Tuning a nanobody against a putative Se/S carrier protein-like domain

The target was a putative Se/S carrier protein-like domain-containing protein from Oscillospiraceae.

Target sequence: MMYYLLSFSSTHDGIATKMHLRNKFDFTILPTPREIHASCGISIRIHGEDIDSIIALLASLKLNSDRVQIYRIITENEKNVYEPIQKAPT

Starting nanobody, numbered sequentially along the chain: EVQLVESGGGLVQPGGSLRLSCTASGMTSTNGVIGWYRQAPGNQRELAATIKSNKQTIYADSVKGRFTISRDKNTVYLQMNSLKPEDTAVYYCHLVFLSSAALFYQYWGQGTQVTVSS

Folding the sequences together gives this model.
Amino acid sequence: MMYYLLSFSSTHDGIATKMHLRNKFDFTILPTPREIHASCGISIRIHGEDIDSIIALLASLKLNSDRVQIYRIITENEKNVYEPIQKAPT
Amino acid sequence: EVQLVESGGGLVQPGGSLRLSCTASGMTSTNGVIGWYRQAPGNQRELAATIKSNKQTIYADSVKGRFTISRDKNTVYLQMNSLKPEDTAVYYCHLVFLSSAALFYQYWGQGTQVTVSS
């Protein structure tokens, strides 16, 4: 099963995102991995099947890439690698 | 290039019905999530309903049982029944899809006004 990680530039944005995910999506609160340089020490892991819907939610909340970063979690040799995903230029 | 074409908004009395439609033109694939977000004046844009290509749906609690979303390839319909004044908003079609190259694409429609008033 594929997972994604959301990291935040502020604790406020992390808490706001958590509130909007509640009762709509399954998620896990995790300490921000050390490989990710983020201001908020809390990250949110989500299921891969929900990524498109959660991106849409973040857009509706005006949580742009300066405030929320999204990573694909790739497990290799029993360790996690975090690959950033980016909005395509439009 | 992808374009979202919306239709179906209007003025209706409380208890009435409207059907919104949105077509995502310029795509060669039916993947992704298409849906409707709504924004009343002075409020944040909020989820109404979304549907994936596999037909999995998500509804806001405020519309469950009254709104039904359906999808035919890249065209999405929102049947809105038992409309209330609180449903008054601009309804925006929204498309998100993620490519295998770690890029996501996101498009918003221009919006269609729904007004529920006696």

All structures and effects of sequence changes below were inferred from computer predictions, and none was measured.

1. Modelling suggested that F104→Q, in the binder's CDR3, hindered recognition of the target. F104 had packed against target I55, Q86 and K87. Glutamine kept the backbone hydrogen bonds to Q86 and A88 and still reached I55, but a flexible, polar side chain probably covered that hydrophobic helix residue less well than a ring. F104 stayed.

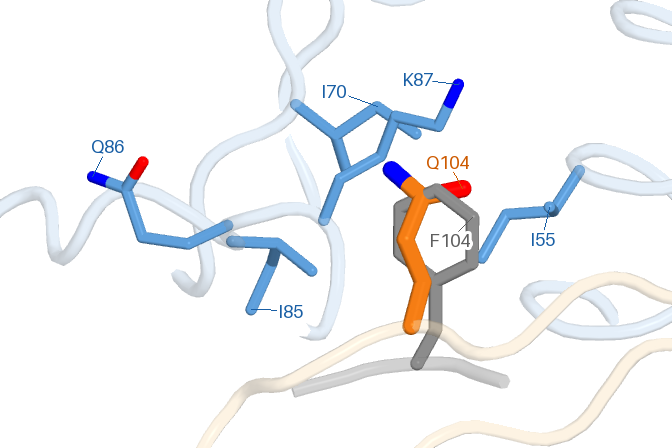
F104→Q beside target I55, I85, Q86 and K87, with the old side chain gray, the new one orange and target residues blue. Here and below, any dashes link polar atoms that lie close in one sampled model; the text goes by what most predictions agree on, which may be fewer bonds.

2. With N54→W/I58→M/A102→N in the binder, predicted affinity fell sharply. In CDR2, N54 had made no steady contact and I58 had rested on target F25, while A102 in CDR3 had touched target I85 and hydrogen-bonded to the Q86 backbone. The variant could not be placed reliably, leaving no way to assign blame. All three changes were dropped.

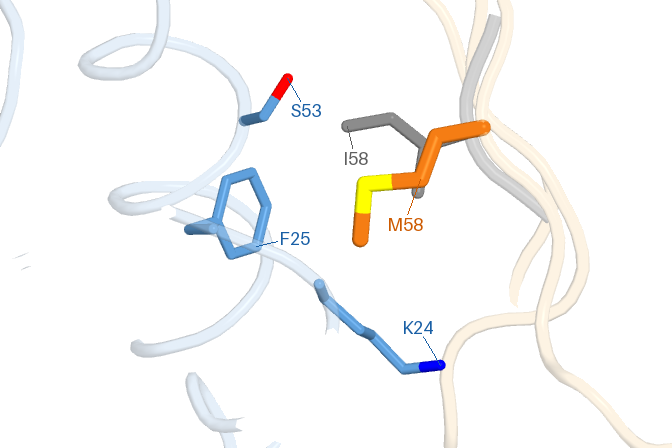
I58→M near target K24, F25 and S53, with the variant overlaid on the earlier pose.

3. Bottom line on I58→M/L103→Y: predicted binding was about the same. Methionine added target K24 to the F25 contact, and the CDR3 tyrosine added target P89 to Q86 and A88. Framework L47 and W108 lost contacts, though, and the extra reach brought no net gain. The starting sequence remained the best design so far.

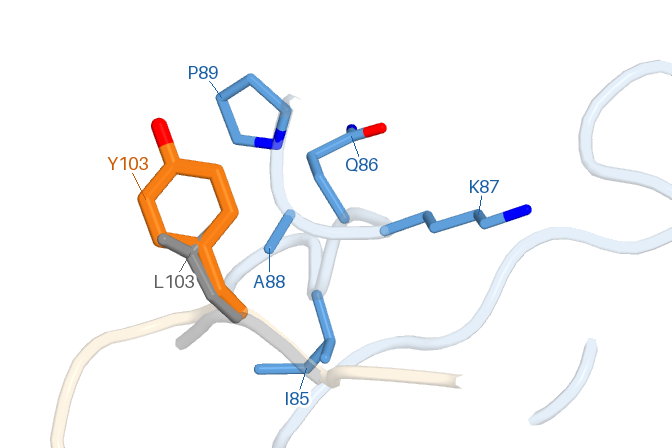
L103→Y alongside target Q86, A88 and P89.

4. The model indicated that F104→I/Y105→V weakened recognition. Isoleucine still met target I55 and kept both backbone hydrogen bonds, but valine only grazed target A88, where the tyrosine had packed. Hydrophobicity alone seemed insufficient for this stretch of CDR3, although the two changes could not be separated. Neither was kept.

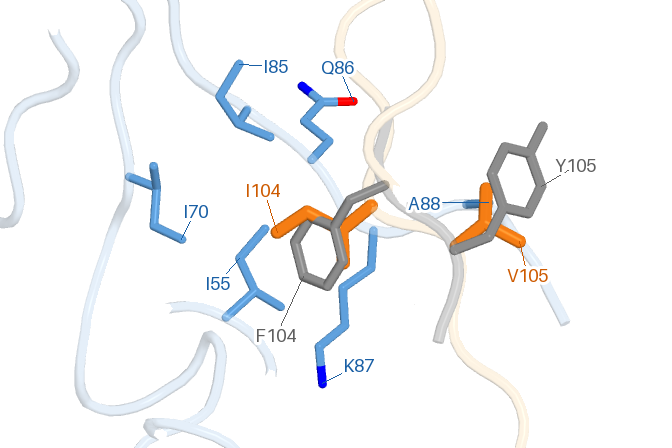
F104→I/Y105→V with target I55, I85, K87 and A88.

5. When K52→L/S53→N/N54→W went into CDR2, predicted affinity rose. The lysine had hydrogen-bonded to the backbone of target E49, whereas leucine packed against target F25 and S53. Binder position 53, previously without a steady partner, now hydrogen-bonded to target D50 and S53, while W54 made no lasting contact. The pose shifted too, giving framework Y37 and R45 hydrogen bonds to target S60 and K62. A nonpolar side chain beside F25 plausibly helped, but the credit belonged to the set, which became the best design so far.

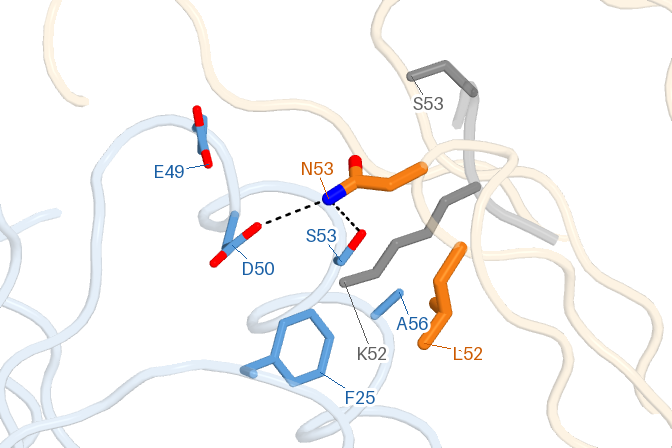
K52→L/S53→N near target F25, E49, D50 and S53, with the old binder overlaid on the new pose.

6. The verdict on I58→Y/V96→I was much poorer predicted binding. Tyrosine only brushed target K24, so it added little over I58. In CDR3, isoleucine met target I55 and A56 just as valine had, but the framework hydrogen bonds to S60 and K62 vanished. Extra bulk may have disturbed how the binder sat on the helix. Both changes were discarded.

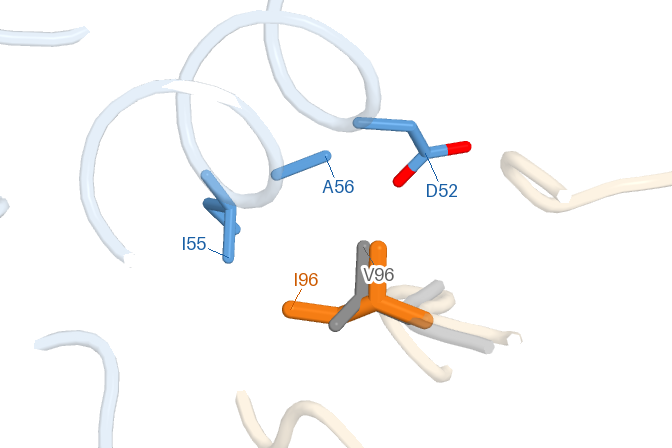
V96→I facing target D52, I55 and A56.

7. Modelling suggested that V33→K/F104→Q severely hindered recognition. V33, in CDR1, had packed against target D52 and A56, and the variant had no dependable pose. Lysine might look like a partner for D52, but it may have been too long for that spot, and glutamine at 104 had already cost something alone. The pair was not kept.

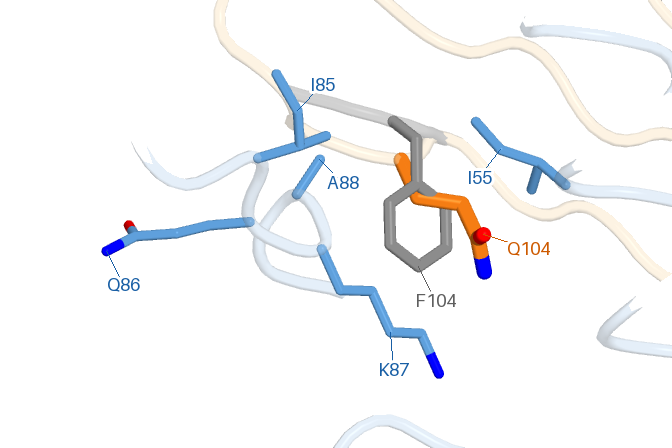
F104→Q near target I55, Q86 and K87, with the variant superimposed on the earlier pose.

8. With V33→A/F97→W, expected affinity dropped steeply. Alanine still touched target D52 but no longer reached A56, and the CDR3 tryptophan skimmed D52 no more closely than phenylalanine had. The framework also lost its hold on target S60 and K62. Valine may have supplied just enough bulk to seat the binder, though W97 could have shared the blame. Both were reverted.

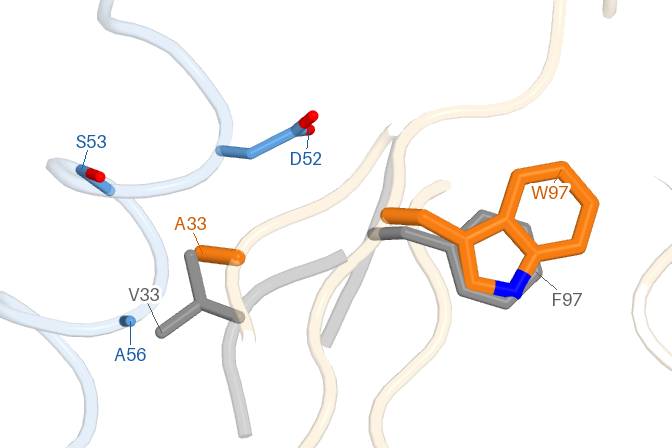
V33→A/F97→W beside target D52, S53 and A56.

9. For V33→P/L52→F, the bottom line was far poorer predicted binding. Both original residues had lain against the target helix, with L52 also meeting target F25. No trustworthy pose emerged. Proline could have distorted CDR1, or phenylalanine could have crowded the leucine's space, and neither was carried forward.

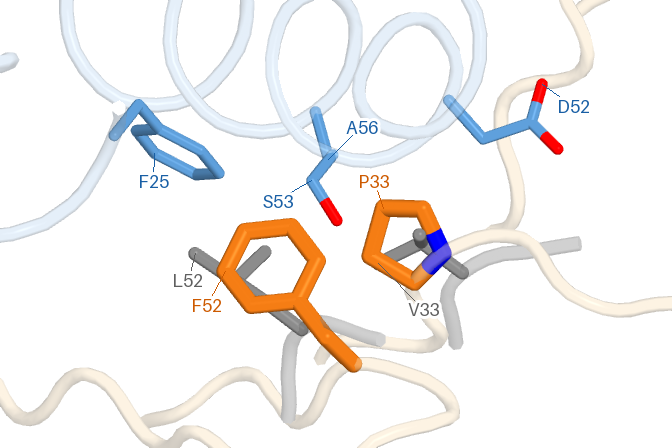
V33→P/L52→F near target F25, D52, S53 and A56, with the variant overlaid on the earlier pose.

10. According to the model, F104→D greatly impaired recognition. This single change removed the ring lying against target I55, Q86 and K87, and the binder could no longer be positioned with confidence. Putting a short, charged side chain against I55 was probably costly, even with K87 nearby. Phenylalanine was retained.

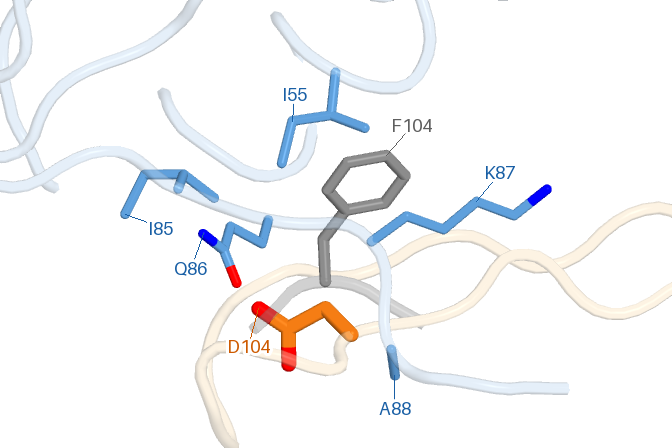
F104→D near target I55, Q86 and K87, with the variant placed on the earlier pose.

11. Once Q56→E/L98→I/Q106→G went in, predicted affinity fell a long way. Q56 in CDR2 had packed on target K24 and hydrogen-bonded to its backbone. Glutamate, which lacks glutamine's donor group, hardly touched that lysine despite the opposite charge. In CDR3, I98 kept the leucine's contacts with target Y4, I51, D52 and I85, and G106 gave up only glancing ones. The K24 interaction was the clearest loss, but no change was isolated and none was kept.

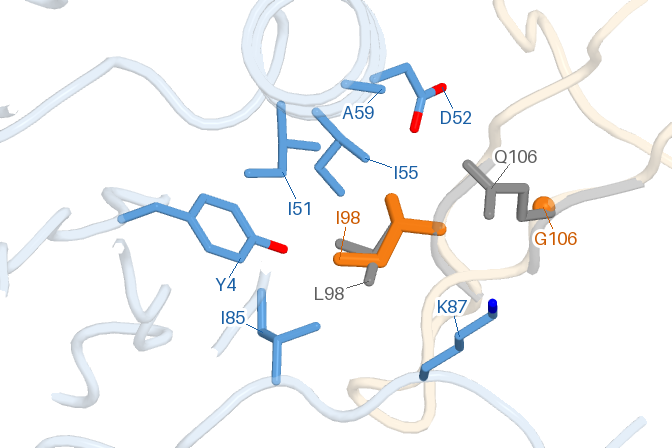
L98→I/Q106→G among target Y4, I51, D52, A59, I85 and K87.

12. The upshot of F104→S was much weaker predicted binding. Serine made no steady contact, so both the packing on target I55 and the backbone hydrogen bonds to Q86 and A88 disappeared. This suggested that a sizeable side chain helped hold CDR3 against the target strand. F104 stayed again.

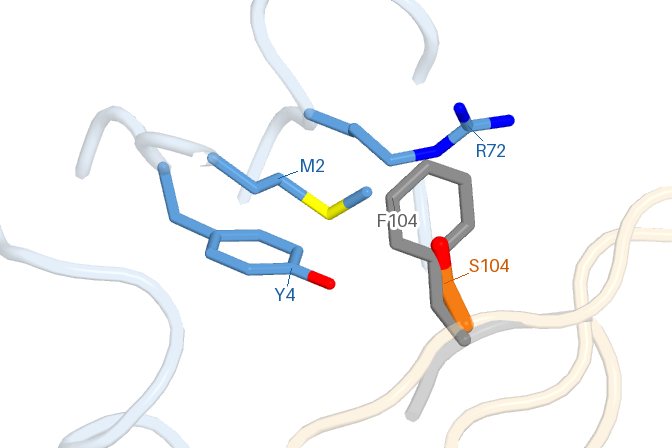
F104→S with target M2, Y4 and R72, and the old binder overlaid on the new pose.

13. Modelling suggested that I58→M/A102→G enhanced recognition. In the shifted pose I58 had only grazed target K24 and L57, while the longer methionine packed against L57. Glycine gave up alanine's contact with target E83 but kept the backbone hydrogen bond to Q86. Binder L52 also gained target A56 and a hydrogen bond to target S53, though a few contacts elsewhere were lost. Better packing on the helix was a plausible reason, and the pair became the best design so far.

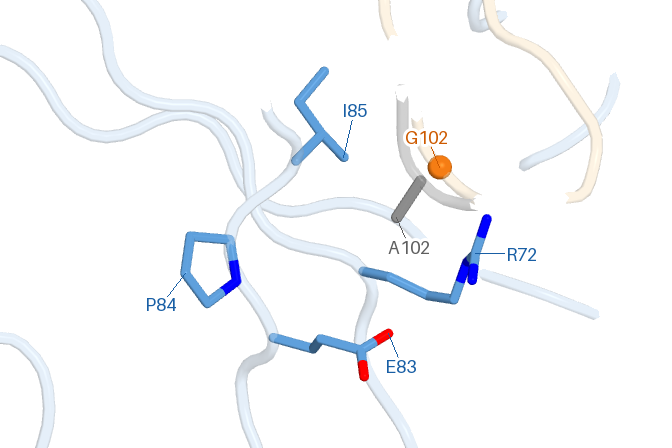
A102→G next to target R72, E83, P84 and I85.

14. With Y105→Q in the binder, predicted affinity fell. The tyrosine had packed against target A88, which glutamine scarcely reached. As with valine in round 4, a broad ring seemed the better way to cover that small residue, so Y105 was kept.

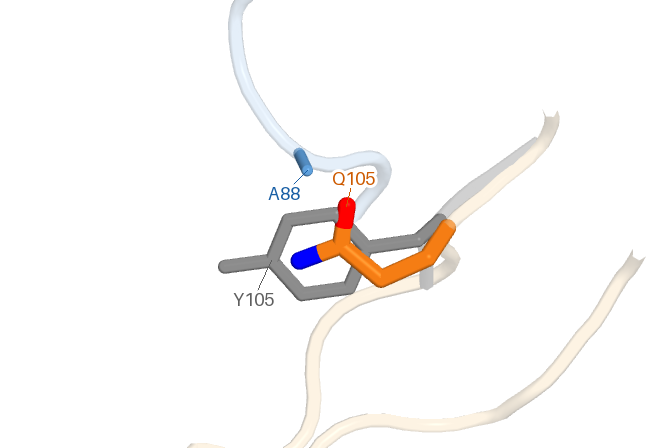
Y105→Q beside target A88.

15. Bottom line on G102→N: improved predicted binding. Glycine had offered only its backbone hydrogen bond to target Q86. Asparagine kept that, packed against target R72 and I85, and hydrogen-bonded to the backbone of E83 and P84, partners well suited to a short amide. This became the best design so far. It contained all three changes from round 2, so their effect apparently depended on having L52 and N53 alongside them.

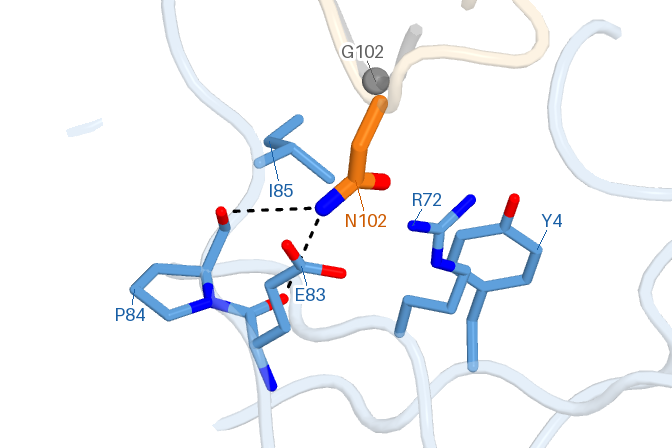
G102→N among target R72, E83, P84 and I85.

16. The model indicated that V33→H/N53→W badly hindered recognition. V33 had sat against target D52 and A56, while binder N53 by then only brushed target F25 and S53. The variant had no reliable pose. Two bulkier rings may have crowded the helix, and both changes were dropped.

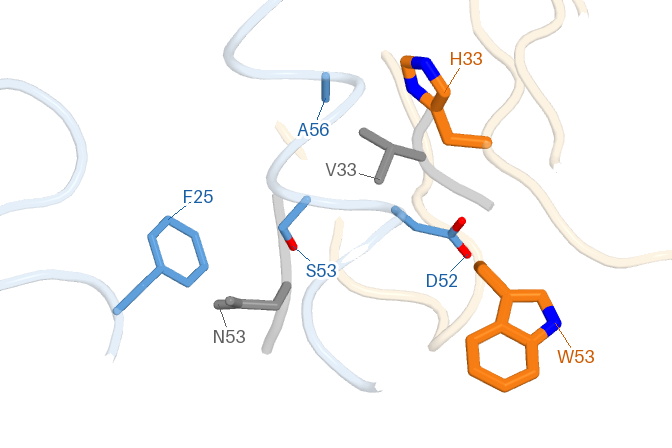
V33→H/N53→W near target F25, D52, S53 and A56.

17. When F97→Y/F104→N was introduced, expected affinity dropped sharply. Position 97 only skimmed target D52 with either ring. N104 lost the packing on target I55 and both backbone hydrogen bonds, and binder S100 and N102 let go of target R72. Given the earlier results at 104, losing that phenylalanine was the likelier cause. Neither change was kept.

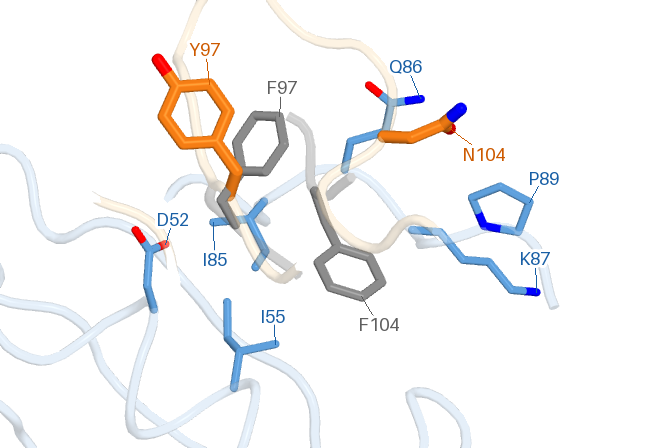
F97→Y/F104→N with target D52, I55, Q86 and K87.

18. The verdict on L52→A/V96→A was far poorer predicted binding. L52 had packed against target F25, S53 and A56, and V96 against target I55 and A56. With both shortened, no convincing pose was found, probably because too little nonpolar surface remained against the helix. Both were reverted.

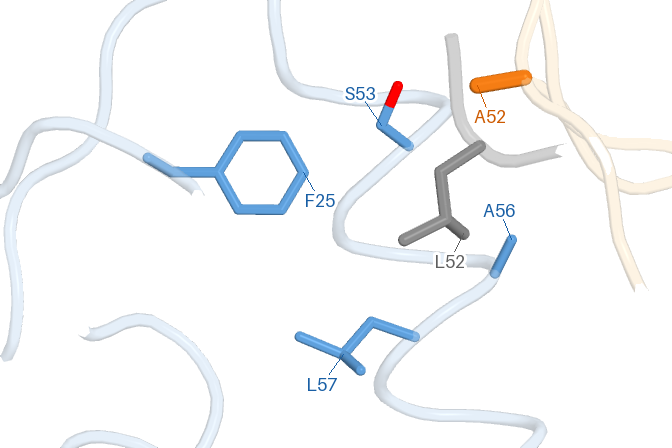
L52→A near target F25, S53, A56 and L57, with the variant overlaid on the earlier pose.

The best design overall came from round 15 and carried K52→L/S53→N/N54→W/I58→M/A102→N. It was predicted to bind far better than the start, with a confidently modelled interface.

Final sequence: EVQLVESGGGLVQPGGSLRLSCTASGMTSTNGVIGWYRQAPGNQRELAATILNWKQTMYADSVKGRFTISRDKNTVYLQMNSLKPEDTAVYYCHLVFLSSANLFYQYWGQGTQVTVSS

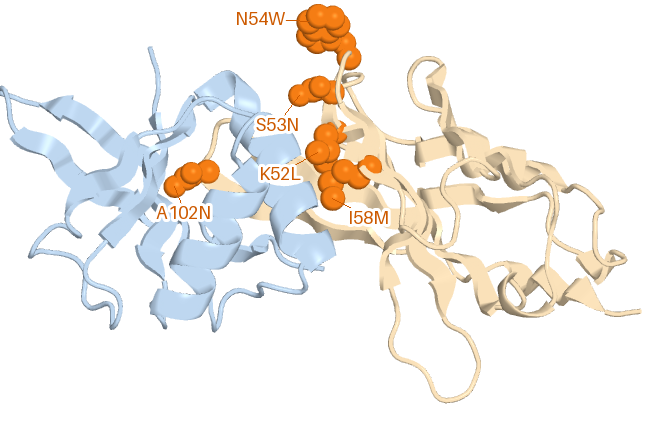
The final complex, with the target pale blue, the binder pale orange and side chains that differ from the start as orange spheres.

The predictions favored compact hydrophobic side chains against the target helix: binder V33 on D52 and A56, V96 on I55 and A56, and L52 on S53, A56 and the nearby loop residue F25. Binder M58 reached target L57, and L98 met target Y4, I51 and I85. Along the target strand, they favored backbone hydrogen bonds from binder 102 and 104 to Q86 and A88, with phenylalanine at 104 covering target I55 and tyrosine at 105 covering target A88. The favored polar contacts often involved the target's backbone: binder N102 to E83 and P84, Q56 to K24, and Y37 to S60, with framework Q44 and R45 bonding to target K62.

The predictions argued most directly against replacing F104, especially with a small polar or charged residue, and against losing the ring at 105. Every variant that altered V33 or V96, or swapped out L52, also fared much worse, though always with a second change present. Charges placed near oppositely charged target residues brought no predicted gain, so the favored binder relied on close-fitting nonpolar side chains and well-placed hydrogen bonds.